# Tuning a nanobody against LtrA

The target is the group II intron-encoded protein LtrA from Streptomyces, possibly a single domain of it: MGWGGGRFDDLYNFVADPGFLLVAWDRVRGNKGSRTAGVDGRTARSVEAGQGVEDFLGGLRSQLKDRSFRPLPVRERMIPKAGGKLRRLGIATVTDRVVQASLKLVLEPIFEGLRS

The starting binder is a nanobody, numbered sequentially along its chain: QVQLAETGGGLVQPGGARTLSCAASESLSSMVVVGWYRQAPGKPRELVAEIVLFGFINYGDSLKGRFTISRDNAANTVNLQMNNLAPEDTALYYCNAAAFAGSRLRQYWGQGTQVTVSS

Here is the predicted structure of the unmutated complex.
């Protein structure tokens, strides 16, 4: 029995959906740490002030749909946590945070069903 | 539906390195998640590393940057490079994937490959 290729392609399309991307953007710009840039130096504010949200999300959608999107490395930090151990903190670019937020919107109901 | 087969386990000395490989019976590029978990005796199974849709990578907290996951599309394998191994890394290492079977998302596990770091 083969793979469910149709459902897989639907996931890609949902993550790239303009509505999902807009919701993801709104969450990213409102989240704690939204003023902290990843390796590309961009923040939600700098996108809004410069390129503009519509152009930014349109370009991102194009990359997602043609499968050319690739995440950039996170900016690594070591921070203290309980018990005296260090926690590795990775700071993603705003672009990658938006894709991850859209992916979370799409995947959470599906993985929740898998767990039940 | 998806068969996952781990290789590369065995006995290794402290400070040593080892690469685990997971071969899949279906294209890895069709998987929503693929990665590695491990279970040491008396401990719960824990995430080691995973590659998620679009190529995002997550690592388990306890690895201290010593492990690297990668995907080899030509060989259709997902690989785990483990460096500076310590006795605490002794565990059964499992390949894991989530993929659609029809309209349902399913989770698949390999049989596991043992990595033993001599004390």
């Amino acid at each position: 029995m083969g793979w469910g290729g149709g459902r897989f392609d639907d996931l890609y399309n949902f993550v790239a959906d303009p509505g999902f991307l807009l919701v993801a953007w709104d969450r990213v710009r409102g989240n704690k740490g939204s003023r902290t840039a990843g390796v590309d130096g961009r923040t939600a504010r700098s996108v809004e002030a410069g390129q503009g949200v519509e152009d930014f999300l349109g370009g991102l959608r194009s990359q997602l749909k043609d499968r050319s999107f690739r995440p950039l490395p996170v900016r690594e930090r070591m921070i203290p946590k309980a018990g005296g151990k260090l926690r590795r903190l990775g700071i993603a670019t705003v672009t990658d945070r938006v894709v991850q937020a859209s992916l979370k919107l799409v995947l959470e109901p599906i993985f929740e069903g898998l767990r039940s | 539906q998806v068969q996952l087969a781990e290789t590369g386990g065995g006995l290794v000395q402290p400070g040593g390195a080892r690469t685990l490989s997971c071969a899949a019976s279906e294209s890895l590029s069709s998987m929503v998640v693929v990665g590695w978990y491990r279970q040491a005796p008396g401990k719960p199974r824990e995430l080691v590393a995973e590659i998620v849709l679009f190529g995002f990578i997550n690592y388990g907290d306890s690895l201290k940057g010593r492990f690297t996951i990668s995907r080899d599309n030509a060989a259709n394998t997902v690989n785990l490079q483990m460096n500076n191994l310590a006795p605490e890394d002794t565990a059964l290492y499992y390949c894991n994937a989530a993929a659609f079977a029809g309209s349902r998302l399913r989770q698949y596990w390999g049989q596991g490959t043992q990595v033993t770091v001599s004390s």

Every structure here, and every gain, loss or tie, is a computational estimate rather than a measurement.

## CDR2 and CDR3

The binder's Phe54 packs against target Tyr12, Val15, Leu64, Phe69 and Leu103, and its Ala98 against target Phe111. Do Phe54 to Tyr and Ala98 to Ile weaken binding? No, predicted binding is far better, and this variant becomes the reference, the best design so far. Tyr54 hydrogen-bonds to the target's Leu64 backbone, while Ile98 reaches target Leu114 as well as Phe111. Either mutation could be responsible.

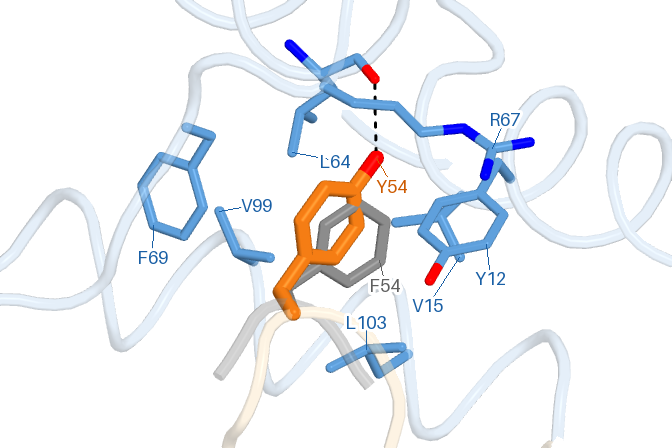
Phe54 to Tyr near target Tyr12, Leu64 and Phe69, with the old side chain gray, the new one orange and target residues blue. Only one of the repeated predictions is pictured each time, with dashes for its possible hydrogen bonds; some don't hold up in repeat predictions, and the text doesn't count them.

Besides Tyr54's bond to target Leu64, the reference has a backbone hydrogen bond from Ser103 to target Arg7. How do Tyr54 to Asp and Ser103 to Val affect the bound state? They are predicted to destabilise it greatly, leaving no reliable pose. A charge in the greasy pocket around position 54 is a plausible cause, though it is not tested alone.

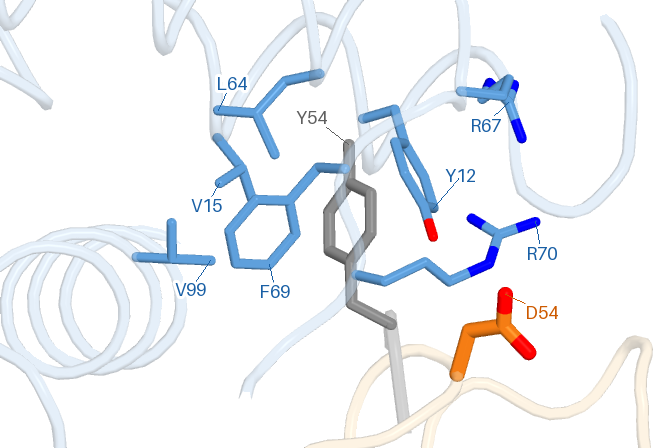
Tyr54 to Asp near target Tyr12, Leu64 and Phe69.

The binder's Phe56 lies against target Phe69, Pro71, Asp96, Val99, Gln100 and Leu103, while Arg106 has no steady partner. Briefly, what do Phe56 to Leu and Arg106 to Val do? They impair predicted binding. Leu56 keeps only Pro71, Val99 and Gln100, suggesting that a ring covers this patch better, but Val106 may share the blame.

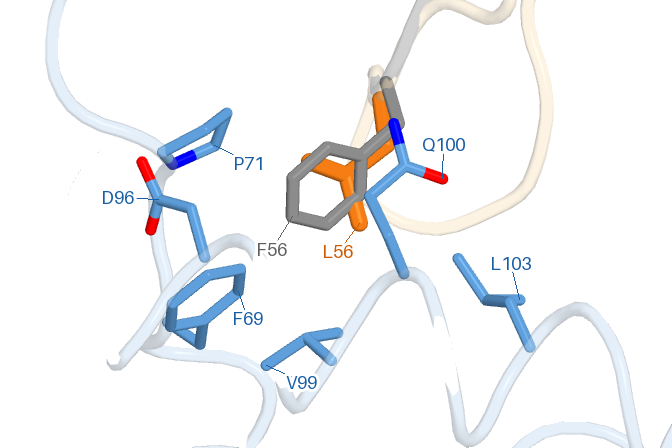
Phe56 to Leu near target Phe69, Pro71, Val99 and Gln100.

Is changing only that unpartnered residue, Arg106 to Thr, worse than the reference? Yes, it is predicted to be far worse. Thr106 grazes target Leu114 and the pose shifts. The contacts don't explain the loss, though Arg106 may help shape CDR3.

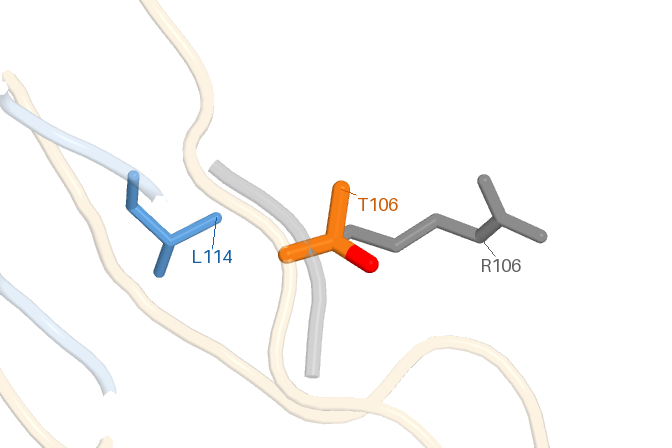
Arg106 to Thr beside target Leu114.

The binder's Met31 brushes target Phe8, and Gln107 hydrogen-bonds to the target's Leu114 backbone. What is the impact of Met31 to Phe with Gln107 to Glu? The modelled complex is strongly destabilised, with no dependable pose. Glutamate lacks glutamine's side-chain hydrogen-bond donor, and the new ring could crowd CDR1, but both explanations are guesses.

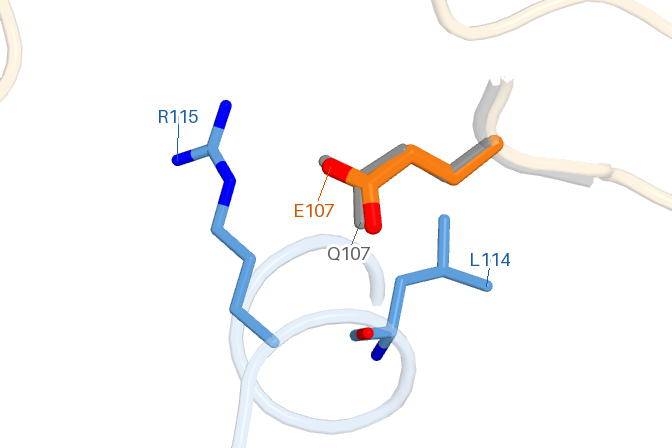
Gln107 to Glu near target Leu114 and Arg115, with the variant laid onto the reference pose.

## The pocket between target Tyr12 and Phe69

Binder Leu53 packs on target Phe8, Tyr12 and Leu103, next to Tyr54 and its bond to target Leu64. What about Leu53 to Ile with Tyr54 to Phe? Predicted binding drops sharply. Ile53 keeps its partners and adds target Leu11, and Phe54 packs well, but the backbone bonds from positions 54 and 107 disappear. Extra nonpolar contact apparently fails to compensate.

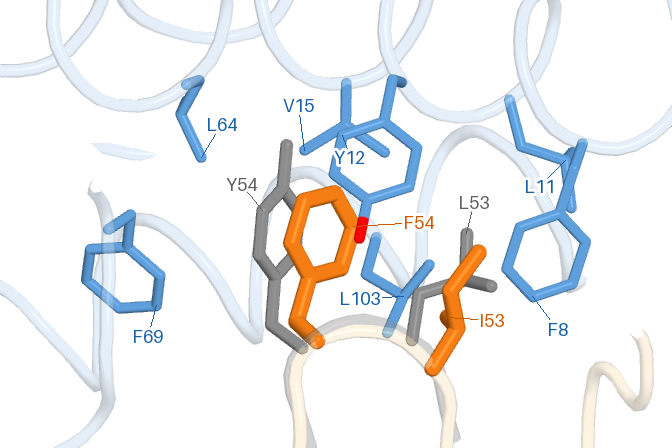
Leu53 to Ile and Tyr54 to Phe among target Phe8, Leu11, Tyr12, Leu64 and Phe69.

Tyr54 packs on target Tyr12, Leu64 and Phe69. Does Tyr54 to Ile, alone, bind less well? Yes, the prediction is worse. Ile54 touches target Tyr12, Val15, Phe69 and Val99 but loses Leu64 entirely, so hydrophobicity alone seems insufficient.

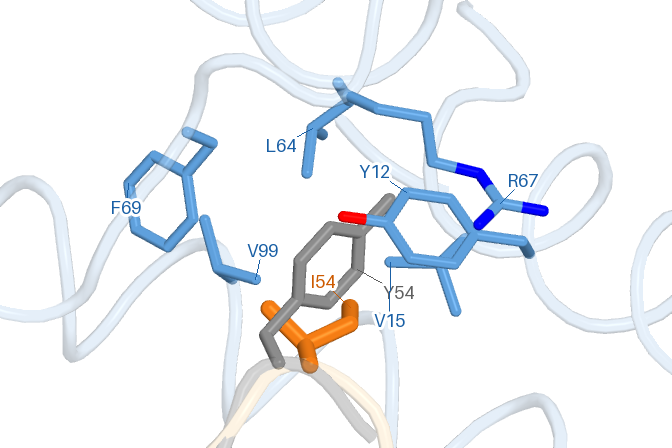
Tyr54 to Ile near target Tyr12, Val15, Leu64, Phe69 and Val99.

How does the complex respond to Tyr54 to Ala at the same site? It is predicted to be much less stable. Ala54 reaches only target Tyr12. Set beside isoleucine's smaller loss, this suggests that filling the pocket matters in its own right.

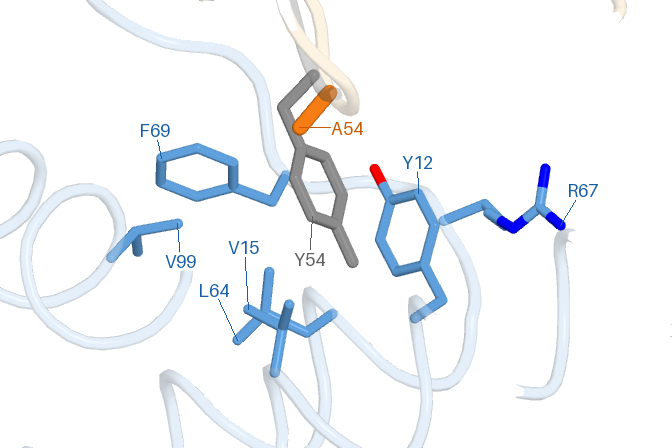
Tyr54 to Ala near target Tyr12, Leu64 and Phe69.

Binder Val33 rests on target Phe111, and Tyr54 again holds target Leu64. In short, what comes of Val33 to Thr with Tyr54 to Phe? Predicted binding weakens. Thr33 keeps Phe111 and gains a hydrogen bond to target Arg115, while Phe54 cannot bond to Leu64. This fits a useful role for the tyrosine hydroxyl without isolating it.

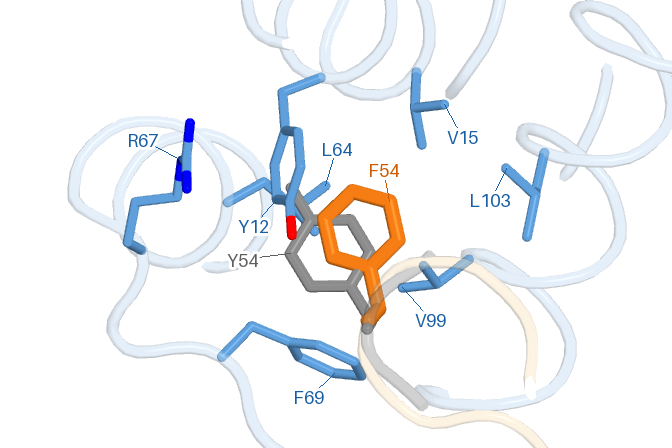
Tyr54 to Phe near target Tyr12, Val15, Leu64 and Phe69.

## The helical face around target Phe8 and Phe111

The binder's Phe100 packs on target Arg7, Phe8 and Leu11, and its Leu105 on target Ile110. Are Phe100 to Pro and Leu105 to Arg a step down? Yes, a large one in the prediction. Pro100 only skims its neighbours, Arg105 finds no steady partner, and binder Val32 loses Phe8 and Leu11. The lost nonpolar packing probably accounts for it.

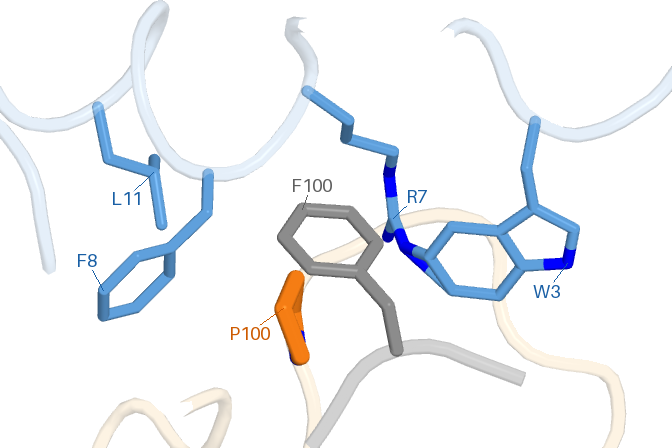
Phe100 to Pro near target Arg7, Phe8 and Leu11.

Binder Ser30 lightly touches target Phe8, and Val52 packs on target Leu107. How would you describe the effect of Ser30 to Thr with Val52 to Thr? The computed bound state is badly destabilised, and no trustworthy pose emerges. Threonine is shaped like valine, but its hydroxyl may be unwelcome against leucine. Thr30 could also contribute.

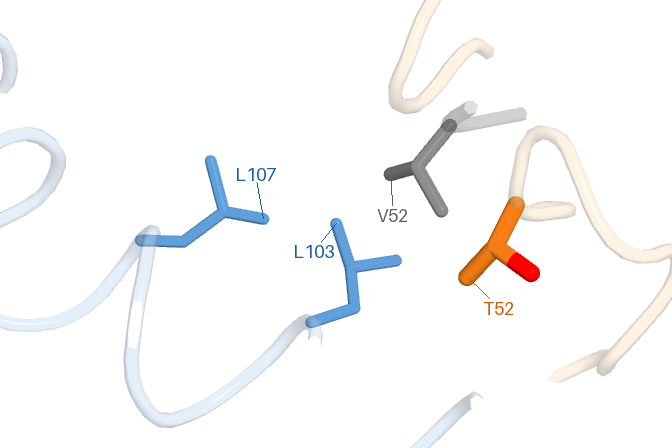
Val52 to Thr near target Leu103 and Leu107.

Binder Ser103 meets target Arg7 through its backbone. Briefly, what does Ser103 to Glu do? It improves predicted binding and becomes the reference. Glu103 packs against Arg7. Opposite charges probably help, although this model shows no salt bridge between them.

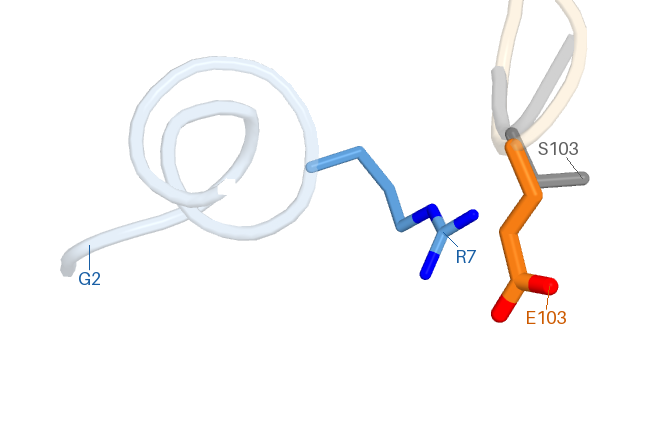
Ser103 to Glu near target Gly2 and Arg7.

Ser30 still makes only glancing contact with target Phe8. Is Ser30 to Arg worse than the new reference? No, it is predicted to be about equivalent, and it is not kept. Arg30 packs on Phe8 and forms a salt bridge with target Asp9, while binder Glu103 forms one with target Arg7. The cost of pulling charges out of water may cancel the benefit.

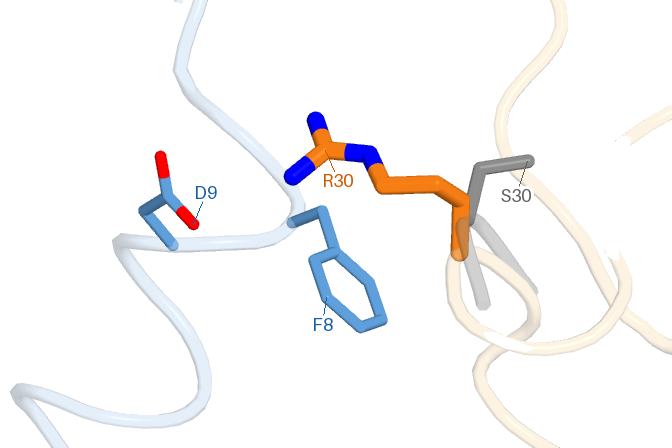
Ser30 to Arg beside target Phe8 and Asp9.

Binder Ile98 sits against target Phe111 and Leu114, and Glu103 against target Arg7. What happens to the complex with Ile98 to Tyr and Glu103 to Trp? It is predicted to be heavily destabilised, without a credible pose. The large rings may not fit, and the charge facing Arg7 is gone.

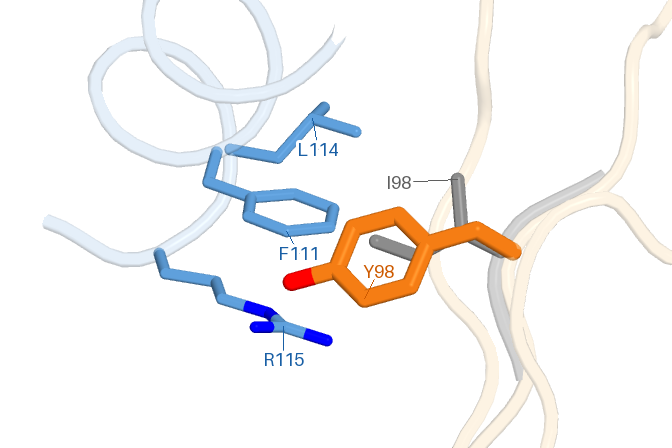
Ile98 to Tyr near target Phe111, Leu114 and Arg115, with the variant laid onto the reference pose.

## Where CDR1 and CDR2 meet the target

Binder Val33 touches target Phe111, while Tyr54 fills its pocket and bonds to target Leu64. What is the effect of Val33 to Gln with Tyr54 to Trp? Predicted binding is much poorer. Trp54 extends to target Pro71 and Val99 but lacks the backbone bond, and Gln33 hardly meets Phe111. Binder Tyr37 and Glu50 also lose their polar links to target Arg115, so the broader ring may come at the expense of the overall fit.

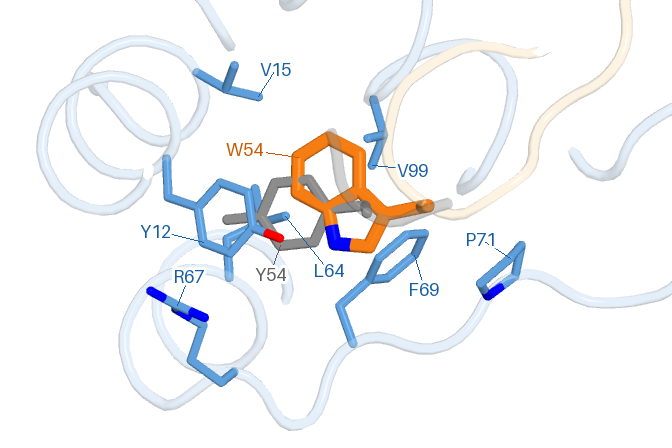
Tyr54 to Trp near target Tyr12, Leu64, Phe69, Pro71 and Val99.

Binder Leu53 nestles among target Phe8, Leu11, Tyr12 and Leu103, with Val33 on target Phe111. Do Val33 to Ser and Leu53 to Asp hurt? Yes, severely in the prediction, which gives no convincing pose. Burying a carboxylate among those side chains is probably costly, and serine offers Phe111 little surface.

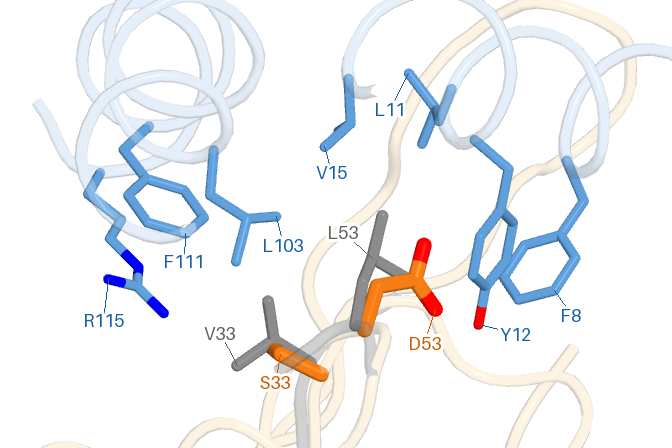
Leu53 to Asp and Val33 to Ser near target Phe8, Leu11, Tyr12, Leu103 and Phe111, with the variant laid onto the reference pose.

How does Val33 to Leu, alone at that Phe111 contact, affect the bound state? It is predicted to destabilise it. Leu33 still packs on Phe111, but binder Tyr37 loses its bond to target Arg115, and Leu53 loses target Leu11. The longer side chain may nudge the surfaces apart.

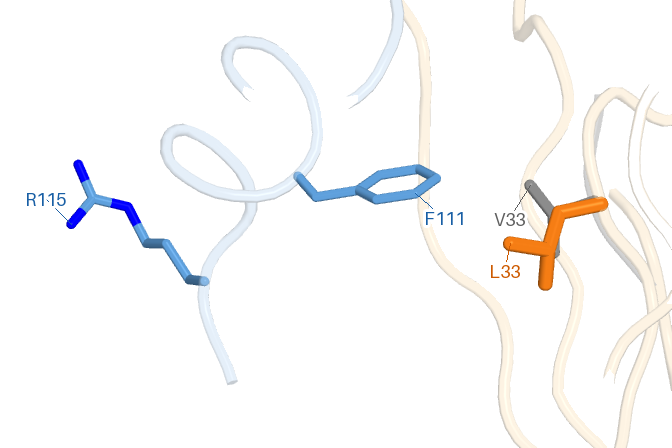
Val33 to Leu near target Phe111 and Arg115.

Binder Ser30 grazes target Phe8, and Phe100 lies on target Arg7, Phe8 and Leu11. And what of Ser30 to Arg with Phe100 to Tyr? Predicted binding improves, and both are kept. Tyr100 retains the same partners, and the salt bridges from Arg30 to target Asp9 and Glu103 to target Arg7 return. Since Arg30 alone was neutral, the gain likely comes from Tyr100 or the combination, though the contacts don't show how.

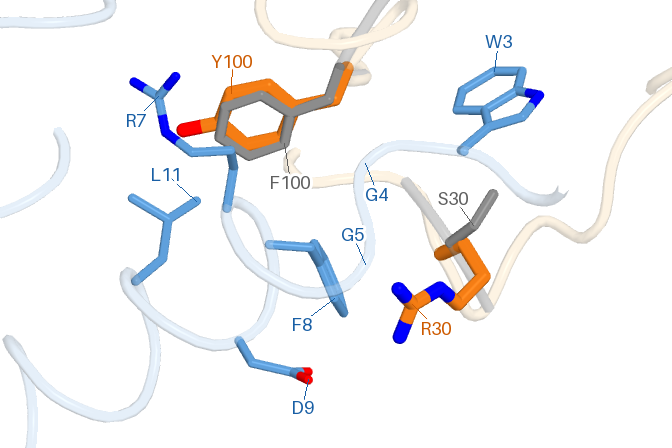
Phe100 to Tyr and Ser30 to Arg near target Arg7, Phe8, Asp9 and Leu11.

## What LtrA wants from a binder

That variant is the overall best, predicted to bind far better than the start through a confidently modelled interface. It carries Ser30 to Arg, Phe54 to Tyr, Ala98 to Ile, Phe100 to Tyr and Ser103 to Glu.

Its sequence is: QVQLAETGGGLVQPGGARTLSCAASESLSRMVVVGWYRQAPGKPRELVAEIVLYGFINYGDSLKGRFTISRDNAANTVNLQMNNLAPEDTALYYCNAIAYAGERLRQYWGQGTQVTVSS

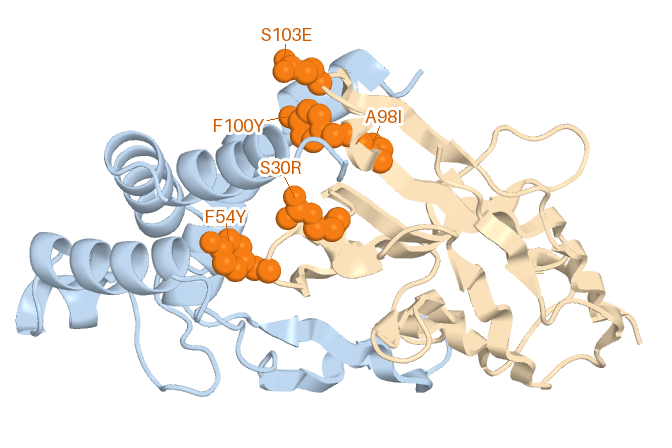
The final complex, with the target pale blue, the binder pale orange and side chains that differ from the start as orange spheres.

The predictions favor a hydrophobic centre built on the binder's CDR2. The clearest preference is Tyr54, which fills the pocket by target Tyr12 and Phe69 and bonds to the Leu64 backbone. Around it, the best design keeps nonpolar Val52 and Leu53 and aromatic Phe56. Compact Val33 and aliphatic Ile98 cover target Phe111, Leu105 meets target Ile110, and a ring at position 100, preferably tyrosine, covers target Phe8 and Leu11.

At the rim, the predictions favor complementary polar groups: Glu103 facing target Arg7, Tyr37 and Glu50 holding target Arg115, and Gln107 bonding to the target's Leu114 backbone. Arg30 pairs with target Asp9 but offers no predicted gain alone.

Avoid shrinking position 54, enlarging position 33 or replacing Arg106, despite its lack of steady contacts. Polar or charged residues in the hydrophobic centre also look unfavorable, although that evidence comes from paired mutations.